# Tuning a nanobody against a CopG family protein

The target is a ribbon-helix-helix protein of the CopG family from Actinomycetota, possibly a single domain of it.

Target sequence: MATTRSRRGDRPPSQRRDVGLTVPRWVKAELLDAAAALDRSAGEWVLAAAEEYGRALHDALAEVEVRRRPRVDDATFTALELTPDERDALDDQAVACGLNRSAFVTSVSRLALGEELDAVVAPLVEPG

Starting nanobody, numbered sequentially along the chain: EVQLVESGGGLVQAGGSLRLSCVASGITISDYDLAWYRQPPGNERDWVATIVGSDTYYADSVKGRFTVSRDNAKNTLYLQMNSLEPEDTATYYCWDMDDNIWGQGTLVTVSS

Modelled complex:
Amino acid sequence: MATTRSRRGDRPPSQRRDVGLTVPRWVKAELLDAAAALDRSAGEWVLAAAEEYGRALHDALAEVEVRRRPRVDDATFTALELTPDERDALDDQAVACGLNRSAFVTSVSRLALGEELDAVVAPLVEPG
Amino acid sequence: EVQLVESGGGLVQAGGSLRLSCVASGITISDYDLAWYRQPPGNERDWVATIVGSDTYYADSVKGRFTVSRDNAKNTLYLQMNSLEPEDTATYYCWDMDDNIWGQGTLVTVSS
């Protein structure tokens, strides 16, 4: 599939859609602040976090039993404005980690906010 | 397994009201983040409303007209739709955001 950020074949740029997920409230607050500091949307910021940290997260989870529904204290809703292709790519990364979208986005966001990999991974693992 | 079954759709005149239901099995809905989405004919699915704990969230196009709620005893999510407009015509889906599980949808047609 040909992919350019300004055009995807004949797709108009106005095809961004709200993509819903839940995250801990503090994560939402911190990622919104971080995105604003870089003059980026929350969606752009999350996509960058997934690109930077998605592989490390994947590798850390490859040898463990991953919770399908990790516990989330004080969850809140947020919507990211993403194209369908951006949404699908994000969801593909989540699936590759064994995670739903919300858990994947929470995890890469926590990494991008500076948390240690072990701390981010701990809540994702099934209790032994 | 998780199953979501929507109902309550139909044909309604503009300005009318409908109440959609989504009956869940395989999960306890009070523990899950659930949403309503809709797919207008020939278009992508669009987010409509979400309930997280006791908080509710709405797309701008439906704020003030639609209300999401749930009845934990019946394990059912509801969407009350008031002041319906022809642009609300769509197949409405209940979605388990955490498990990425969709119902089969219920068709709402709003005639002018």
């Amino acid at each position: 599939m040909a992919t350019t950020r300004s055009r995807r074949g004949d797709r108009p740029p106005s095809q961004r859609r709200d993509v819903g997920l839940t995250v801990p409230r503090w994560v939402k607050a911190e990622l919104l602040d971080a995105a604003a500091a870089l003059d980026r949307s929350a969606g752009e910021w999350v996509l960058a976090a997934a690109e930077e940290y998605g592989r490390a997260l994947h590798d850390a989870l490859a040898e463990v039993e991953v919770r399908r529904r990790p516990r989330v204290d004080d969850a809140t809703f947020t919507a990211l404005e993403l194209t369908p292709d951006e949404r699908d790519a994000l969801d593909d990364q989540a699936v590759a980690c064994g995670l739903n979208r919300s858990a994947f986005v929470t995890s890469v966001s926590r990494l991008a906010l500076g948390e240690e990999l072990d701390a981010v991974v701990a809540p994702l693992v099934e209790p032994g | 397994e998780v199953q979501l079954v929507e109902s309550g759709g139909g044909l309604v005149q503009a300005g009318g009201s409908l109440r959609l239901s989504c009956v869940a099995s395989g999960i306890t809905i009070s523990d899950y983040d659930l949403a309503w989405y809709r797919q207008p004919p020939g278009n992508e699915r669009d987010w409509v409303a979400t309930i997280v704990g006791s908080d509710t969230y709405y797309a701008d196009s439906v704020k003030g007209r639609f209300t999401v709620s749930r009845d934990n005893a019946k394990n059912t999510l509801y969407l009350q739709m008031n002041s319906l407009e022809p642009e609300d015509t769509a197949t409405y889906y209940c979605w388990d955001m955490d498990d990425n599980i969709w119902g089969q949808g219920t068709l709402v047609t709003v005639s002018s």

Every structure and binding effect described here is computed rather than measured.

## 1. What does Tyr57Glu do in the nanobody's CDR2?

Result: Tyr57Glu is predicted to weaken binding sharply, so the starting design remains the parent. Tyr57 hydrogen-bonds to the target's Thr76 and lies against its Phe77. With glutamate, no reliable binding arrangement emerges. A small, charged side chain is probably a poor substitute for a ring beside phenylalanine.

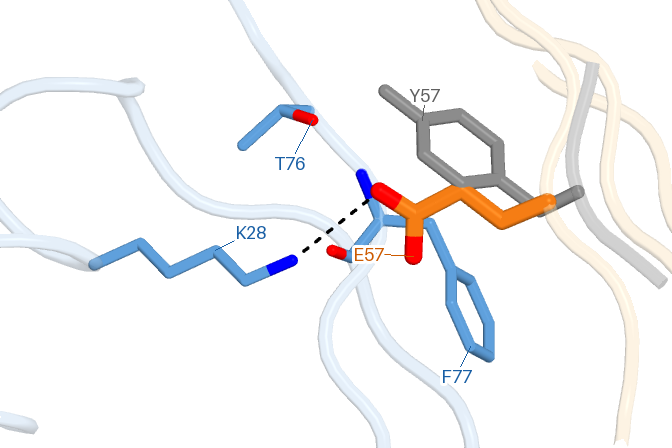
Tyr57Glu near the target's Lys28, Thr76 and Phe77, with the old side chain in gray, the new one in orange and target residues in blue. Dashes in these pictures mark polar contacts in a single prediction; some don't hold up in repeat predictions, and the text doesn't count them.

## 2. How does Trp95Gln affect CDR3?

Result: Predicted affinity increases greatly, and this variant becomes the parent. Trp95 rests against the target's Arg101, whereas Gln95 has no lasting contact with the target. The nanobody's Met97 also loses touch with target Gly20 and Phe77, keeping Leu21. These losses do not explain the gain, although the bulky indole may have hindered the fit.

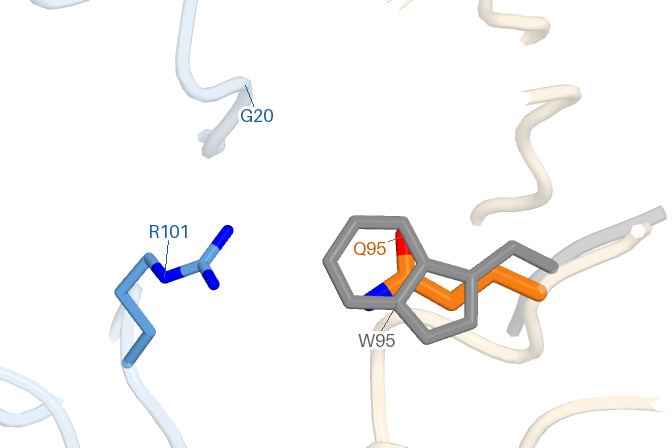
Trp95Gln beside the target's Gly20 and Arg101.

## 3. What happens with Asp31Gln/Tyr32Glu/Tyr57Leu?

Result: The variant underperforms badly in silico and is dropped. In CDR1, Gln31 keeps the backbone hydrogen bond to the target's Arg69, and Glu32 replaces tyrosine's packing on that arginine with a salt bridge. Leu57 still meets target Phe77, along with Thr76.

However, the nanobody shifts. Its Asp98 gains a salt bridge to target Arg68, but its Asp33 loses a hydrogen bond to Thr22, and its Glu44 leaves Arg17 and Pro84. No single substitution can be blamed.

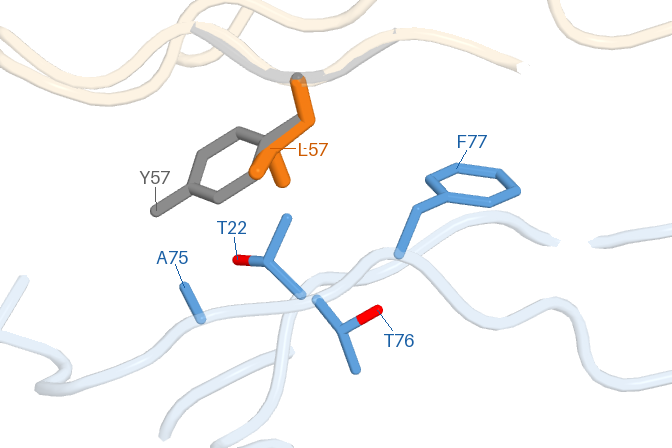
Tyr57Leu near the target's Thr22, Ala75, Thr76 and Phe77, with the old binder overlaid on the new pose.

## 4. What comes of Tyr32Asp/Asp98Thr?

Result: This pair is predicted to strengthen binding, and both substitutions enter the parent. Asp32 forms a salt bridge with the target's Arg69, where tyrosine only packed. Thr98 gives up aspartate's packing and salt bridge with Arg69 but retains the backbone hydrogen bond to target Asn100.

The nanobody's Asp99 now pairs with Arg69 too, while Asp31 loses its backbone bond there. The arginine may prefer this new arrangement of acidic partners, though the two substitutions cannot be credited separately.

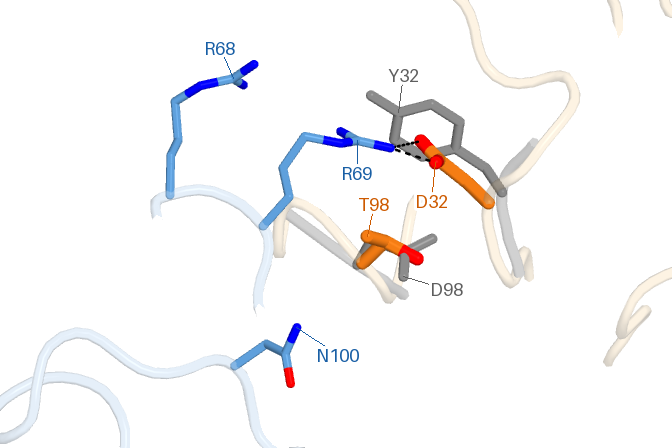
Asp98Thr and Tyr32Asp around the target's Arg68, Arg69 and Asn100.

## 5. How does Asp31Asn/Thr56Ile/Gln95Trp compare with the parent?

Result: Predicted affinity decreases steeply, and the parent stays. Nanobody positions 31 and 56 make no persistent target contact before or after. Trp95 returns to the target's Arg101. Given variant 2, tryptophan is the likeliest culprit, a reminder that an added contact need not help.

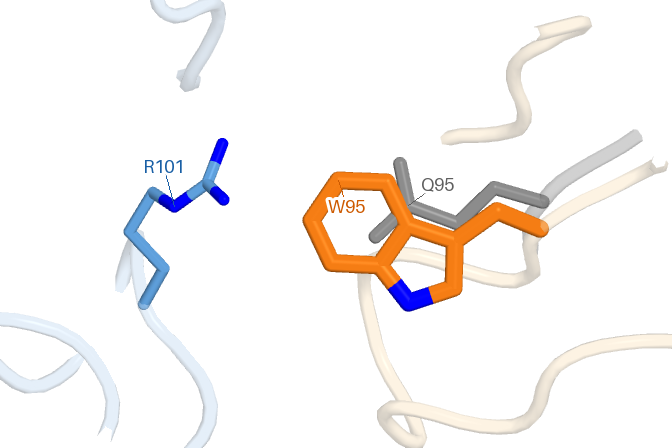
Gln95Trp next to the target's Arg101.

## 6. What is the effect of Tyr57Glu/Gln95Trp/Met97Gln?

Result: The combination is predicted to be highly damaging and is set aside. In the parent, Tyr57 sits against the target's Phe77 and Met97 against its Leu21. The variant has no dependable pose, so its contacts cannot be read. Glu57 and Trp95 have each already fared worse in single comparisons, which leaves the part played by Gln97 open.

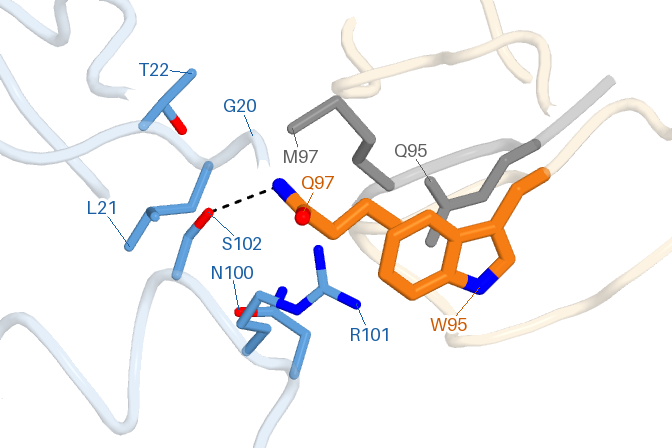
Met97Gln and Gln95Trp among the target's Gly20, Leu21, Thr22, Asn100, Arg101 and Ser102.

## 7. What does Met97Gln do alone?

Result: Met97Gln is predicted to diminish binding substantially, so methionine stays. Met97 lies against Leu21 on a target strand. Glutamine instead hydrogen-bonds to target Ser102 and, through the backbone, to Asn100. The two side chains are similar in length, which suggests that polarity is the problem: the new bonds apparently do not repay the loss of a nonpolar contact.

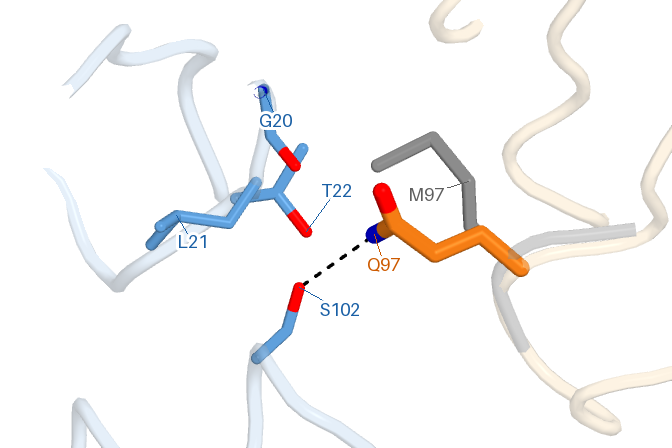
Met97Gln near the target's Gly20, Leu21, Thr22 and Ser102.

## 8. How does the pair Asp31Asn/Met97Gln fare?

Result: It also underperforms by a wide margin in silico and is not kept. Nanobody residue 31 has no regular target partner in either form. Gln97 again trades the target's Leu21 for a hydrogen bond to Ser102. As in variant 7, that exchange could account for the decline.

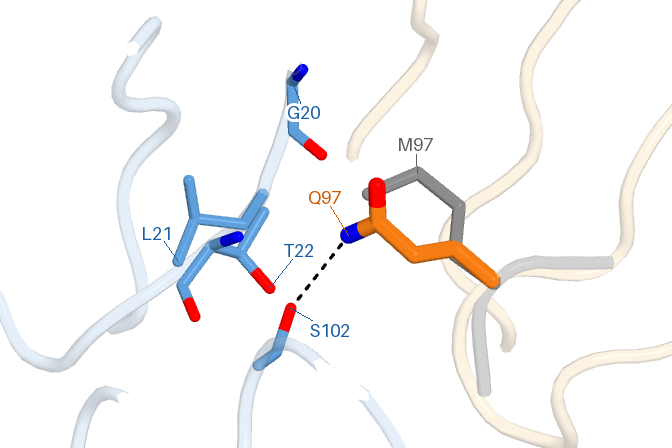
Met97Gln in this double variant, with the target's Gly20, Leu21, Thr22 and Ser102.

## 9. What follows from Asp33Glu/Thr98Ile/Asp99Gly?

Result: The trio is predicted to be advantageous and becomes the new parent. Glu33 preserves aspartate's hydrogen bond and packing with the target's Thr22. Ile98 keeps the backbone bond to target Asn100 and adds packing against Arg69 and Arg71, whose long carbon stems can accommodate a nonpolar neighbor. Gly99 gives up the salt bridge to Arg69 and only grazes it.

The nanobody's Asp96 takes over that pairing, its Asp31 gains a backbone hydrogen bond to target Arg71, and its Val52 leaves Thr22. A better fit against the arginine loop is plausible, but the credit belongs to the set.

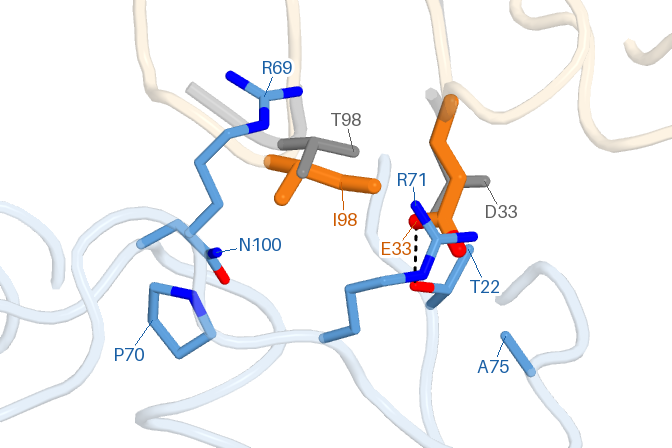
Thr98Ile and Asp33Glu with the target's Thr22, Arg69, Pro70, Arg71, Ala75 and Asn100.

## 10. What does Tyr57Leu do by itself?

Result: Predicted affinity decreases markedly, and tyrosine is retained. Both side chains touch the target's Phe77, so the contacts alone do not explain the difference. Since leucine and glutamate both do poorly here, the site probably favors tyrosine's broad aromatic ring, and being nonpolar is not enough.

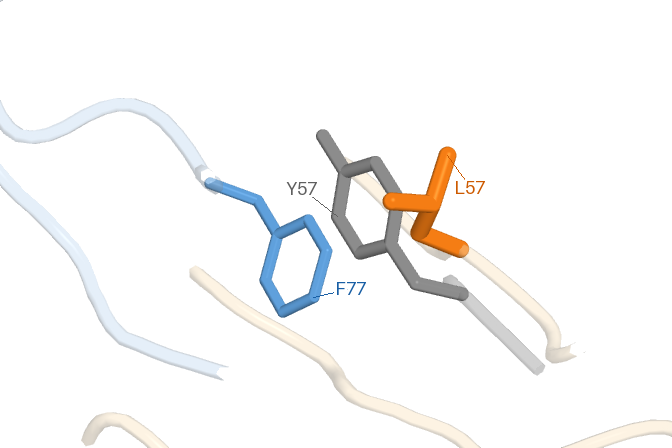
Tyr57Leu beside the target's Phe77.

## 11. And Asp31Asn on its own?

Result: Asp31Asn is predicted to be tolerated, with essentially no change, and the parent keeps aspartate. Either residue makes a backbone hydrogen bond to the target's Arg71. A bond that uses the nanobody's main chain would not need the side chain's charge, which may be why removing it matters so little.

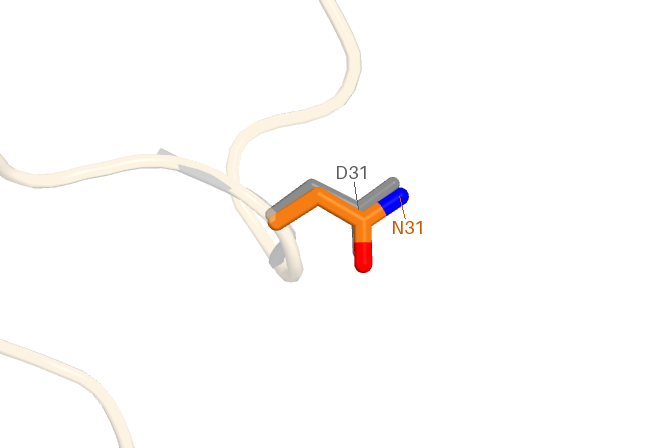
Asp31Asn, with no target residue close enough to be drawn.

## 12. Where does Tyr57Leu/Asp96Trp/Ile98Val lead?

Result: The variant is predicted to weaken binding severely and is discarded. No trustworthy pose is found. The substitutions remove the ring beside the target's Phe77, eliminate the acid paired with its Arg69, and shorten the side chain lying against Arg69 and Arg71. Leu57 is costly even alone, so this says little about the other two.

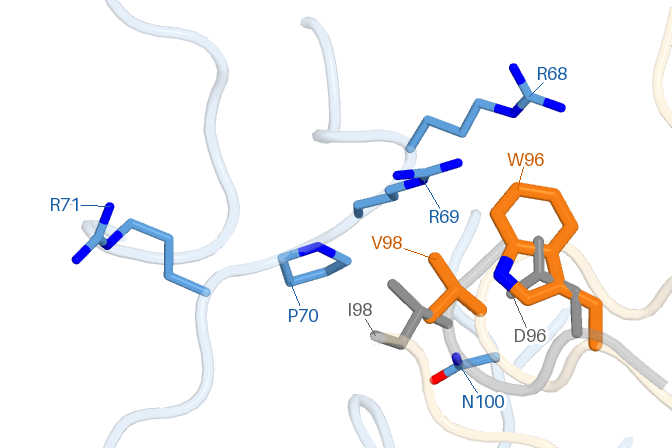
Ile98Val and Asp96Trp near the target's Arg68, Arg69, Pro70, Arg71 and Asn100.

## 13. How does CDR3 respond to Asp96Glu/Gly99Phe?

Result: A large decrease in affinity is predicted, leaving the parent in place. Although still acidic, Glu96 does not hold aspartate's salt bridge to the target's Arg69. Phe99 merely brushes target Arg68, the pose moves, and the nanobody's Ile98 comes away from Arg69. Either the longer acid or the bulk replacing glycine could be unsettling the loop.

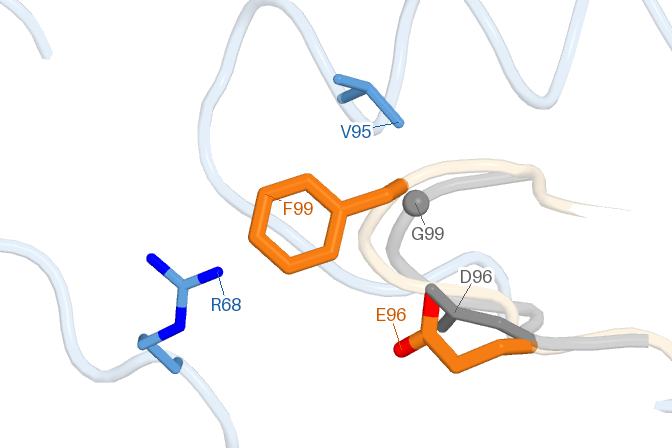
Gly99Phe and Asp96Glu near the target's Arg68 and Val95, with the old binder overlaid on the new pose.

## 14. What about Tyr57Arg/Gly99Leu/Asn100Gln?

Result: These substitutions are predicted to diminish binding greatly, and none is kept. Arg57 still contacts the target's Phe77 but brings a positive charge close to its Lys28. Leu99 packs against target Arg69, and the nanobody's Gln100 makes fuller contact with the target's Asn100.

Nanobody Asp32 gains a salt bridge to target Arg71, but Asp96 loses Arg69. The framework's Tyr37 and Arg45 also lose hydrogen bonds to target Arg101 and Arg87, respectively. Charge repulsion and these losses may both contribute.

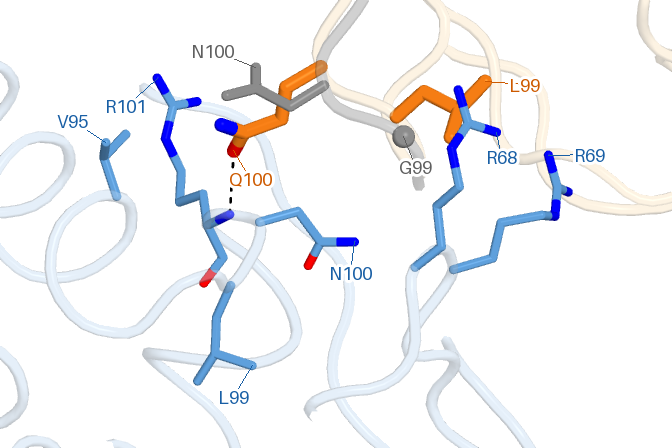
Asn100Gln and Gly99Leu among the target's Arg68, Arg69, Val95, Leu99, Asn100 and Arg101.

## 15. What does Tyr57Glu/Met97Asp/Ile98Leu change?

Result: The variant falls far below the parent in silico and is not carried forward. Glu57 stays against the target's Phe77, but Asp97 leaves target Leu21 to pack and hydrogen-bond with Asn100. Leu98 meets target Arg68 in place of Arg69, Arg71 and Asn100.

The pose shifts, and nanobody Glu33 reaches target Ser102, while Asp31 loses Arg71, Glu44 loses Arg87 and Thr50 loses Phe77. With disruption this widespread, the individual effects cannot be separated.

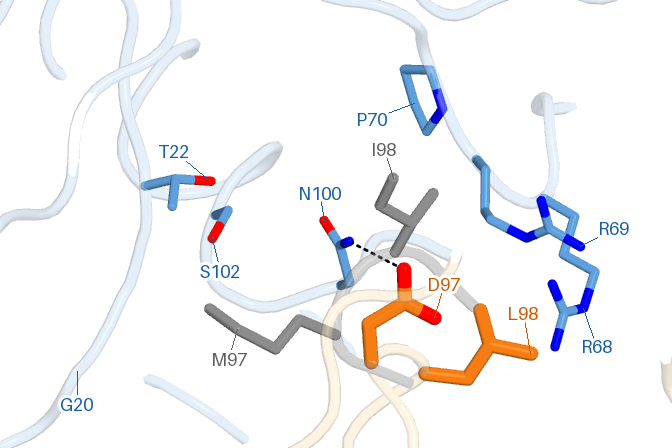
Met97Asp and Ile98Leu with the target's Gly20, Thr22, Arg68, Arg69, Pro70, Asn100 and Ser102.

## 16. What happens when Ile98Asp restores the starting residue?

Result: Ile98Asp is predicted to be very damaging, so isoleucine stays. Asp98 forms a salt bridge with the target's Arg69 and hydrogen-bonds to its Asn100, but no longer touches Arg71. The nanobody moves, its Asp96 and Glu44 lose their salt bridges to target Arg69 and Arg87, and its Asp31 backbone bond switches from Arg71 to Arg69.

The new acid seems to compete with Asp96 for the same arginine. In this parent, nonpolar packing appears to be worth more at position 98 than another charge.

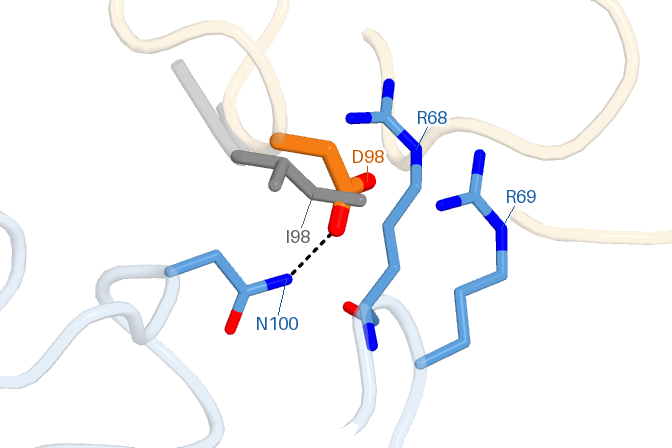
Ile98Asp near the target's Arg68, Arg69 and Asn100, with the old binder overlaid on the new pose.

## 17. How does Tyr57Glu/Met97Asp perform?

Result: Predicted affinity decreases sharply, and the parent is unchanged. Glu57 remains beside the target's Phe77, while Asp97 swaps target Leu21 for packing on Asn100 and hydrogen bonds to Ser102. In the shifted pose, nanobody Glu33 reaches Leu21 and Ser102, but Asp96 loses target Arg69, and both Asp31 and Ile98 lose Arg71. Asp97 echoes the polar exchange seen with glutamine, although Glu57 could explain the drop by itself.

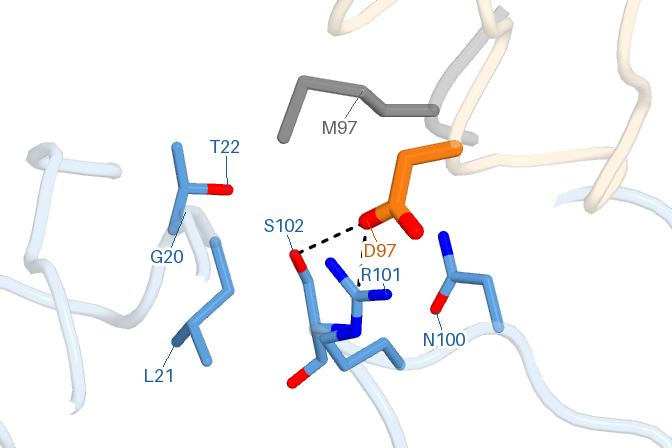
Met97Asp among the target's Gly20, Leu21, Thr22, Asn100, Arg101 and Ser102.

## 18. What is the outcome of Asp96Leu/Ile98Phe?

Result: The pair is predicted to weaken binding greatly and is not adopted. Leu96 cannot form the salt bridge to the target's Arg69 and finds no stable partner. Phe98 leaves isoleucine's contacts for target Arg68.

As the pose changes, nanobody Ile27, Thr28 and Asp32 also gather at Arg68, while Asp31 loses target Arg71, Glu33 loses its packing on Thr22, and Tyr37 loses Arg101. Contacts with Arg68 apparently do not make up for those lost.

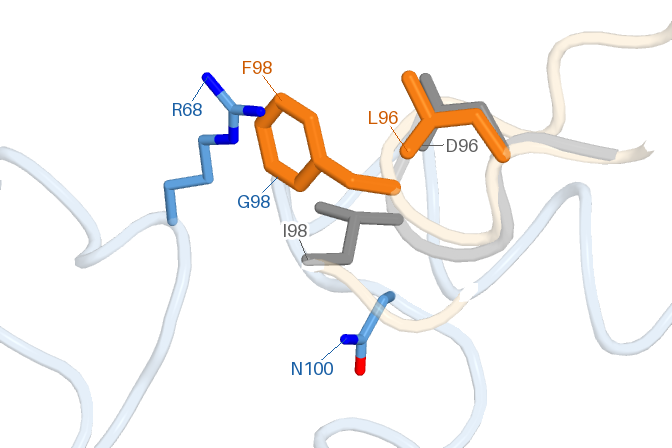
Ile98Phe and Asp96Leu near the target's Arg68, Gly98 and Asn100, with the old binder overlaid on the new pose.

## The final design and what the target favors

The best design is variant 9, which differs from the start by Tyr32Asp/Asp33Glu/Trp95Gln/Asp98Ile/Asp99Gly. It is predicted to bind far better than the starting nanobody, with a well-defined modelled interface.

Final sequence: EVQLVESGGGLVQAGGSLRLSCVASGITISDDELAWYRQPPGNERDWVATIVGSDTYYADSVKGRFTVSRDNAKNTLYLQMNSLEPEDTATYYCQDMIGNIWGQGTLVTVSS

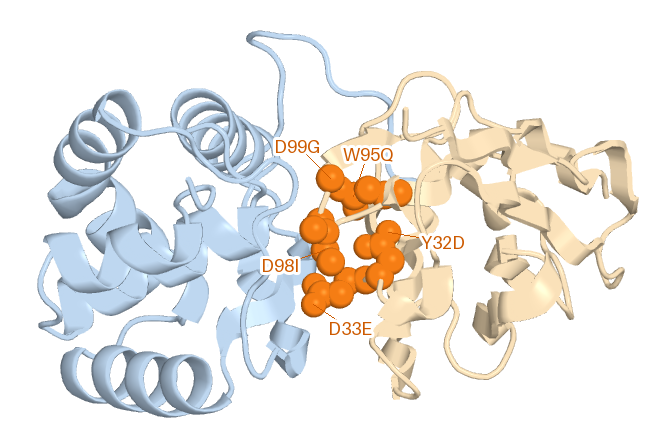
The whole final complex, with the target in pale blue, the nanobody in pale orange and side chains that differ from the start as orange spheres.

On the target's strands, the predictions favor tyrosine at nanobody position 57 against Phe77, flanked by Trp47 and Thr50, and nonpolar methionine at 97 against Leu21. The nanobody's Glu33 supplies a hydrogen bond to target Thr22.

At the target's arginine loop, they favor a mix of charge and packing. The nanobody's Asp32 and Asp96 pair with Arg69, while its Ile98 lies against Arg69 and Arg71 and bonds through the backbone to target Asn100. Position 31 accepts aspartate or asparagine. The framework adds salt bridges from Glu44 to target Arg11 and Arg87 and from Asp46 to Arg17, plus hydrogen bonds from Tyr37 to Arg101 and from the Arg45 backbone to Arg87, though these positions were never varied.

The clearest things to avoid in the nanobody are glutamate or leucine at 57, tryptophan rather than glutamine at 95, glutamine at 97, and a return to aspartate at 98. Replacing Asp96 or enlarging Gly99 also looks unfavorable, but only on the evidence of combined substitutions. Overall, the predictions favor keeping the aromatic and nonpolar contacts and placing acids selectively around them.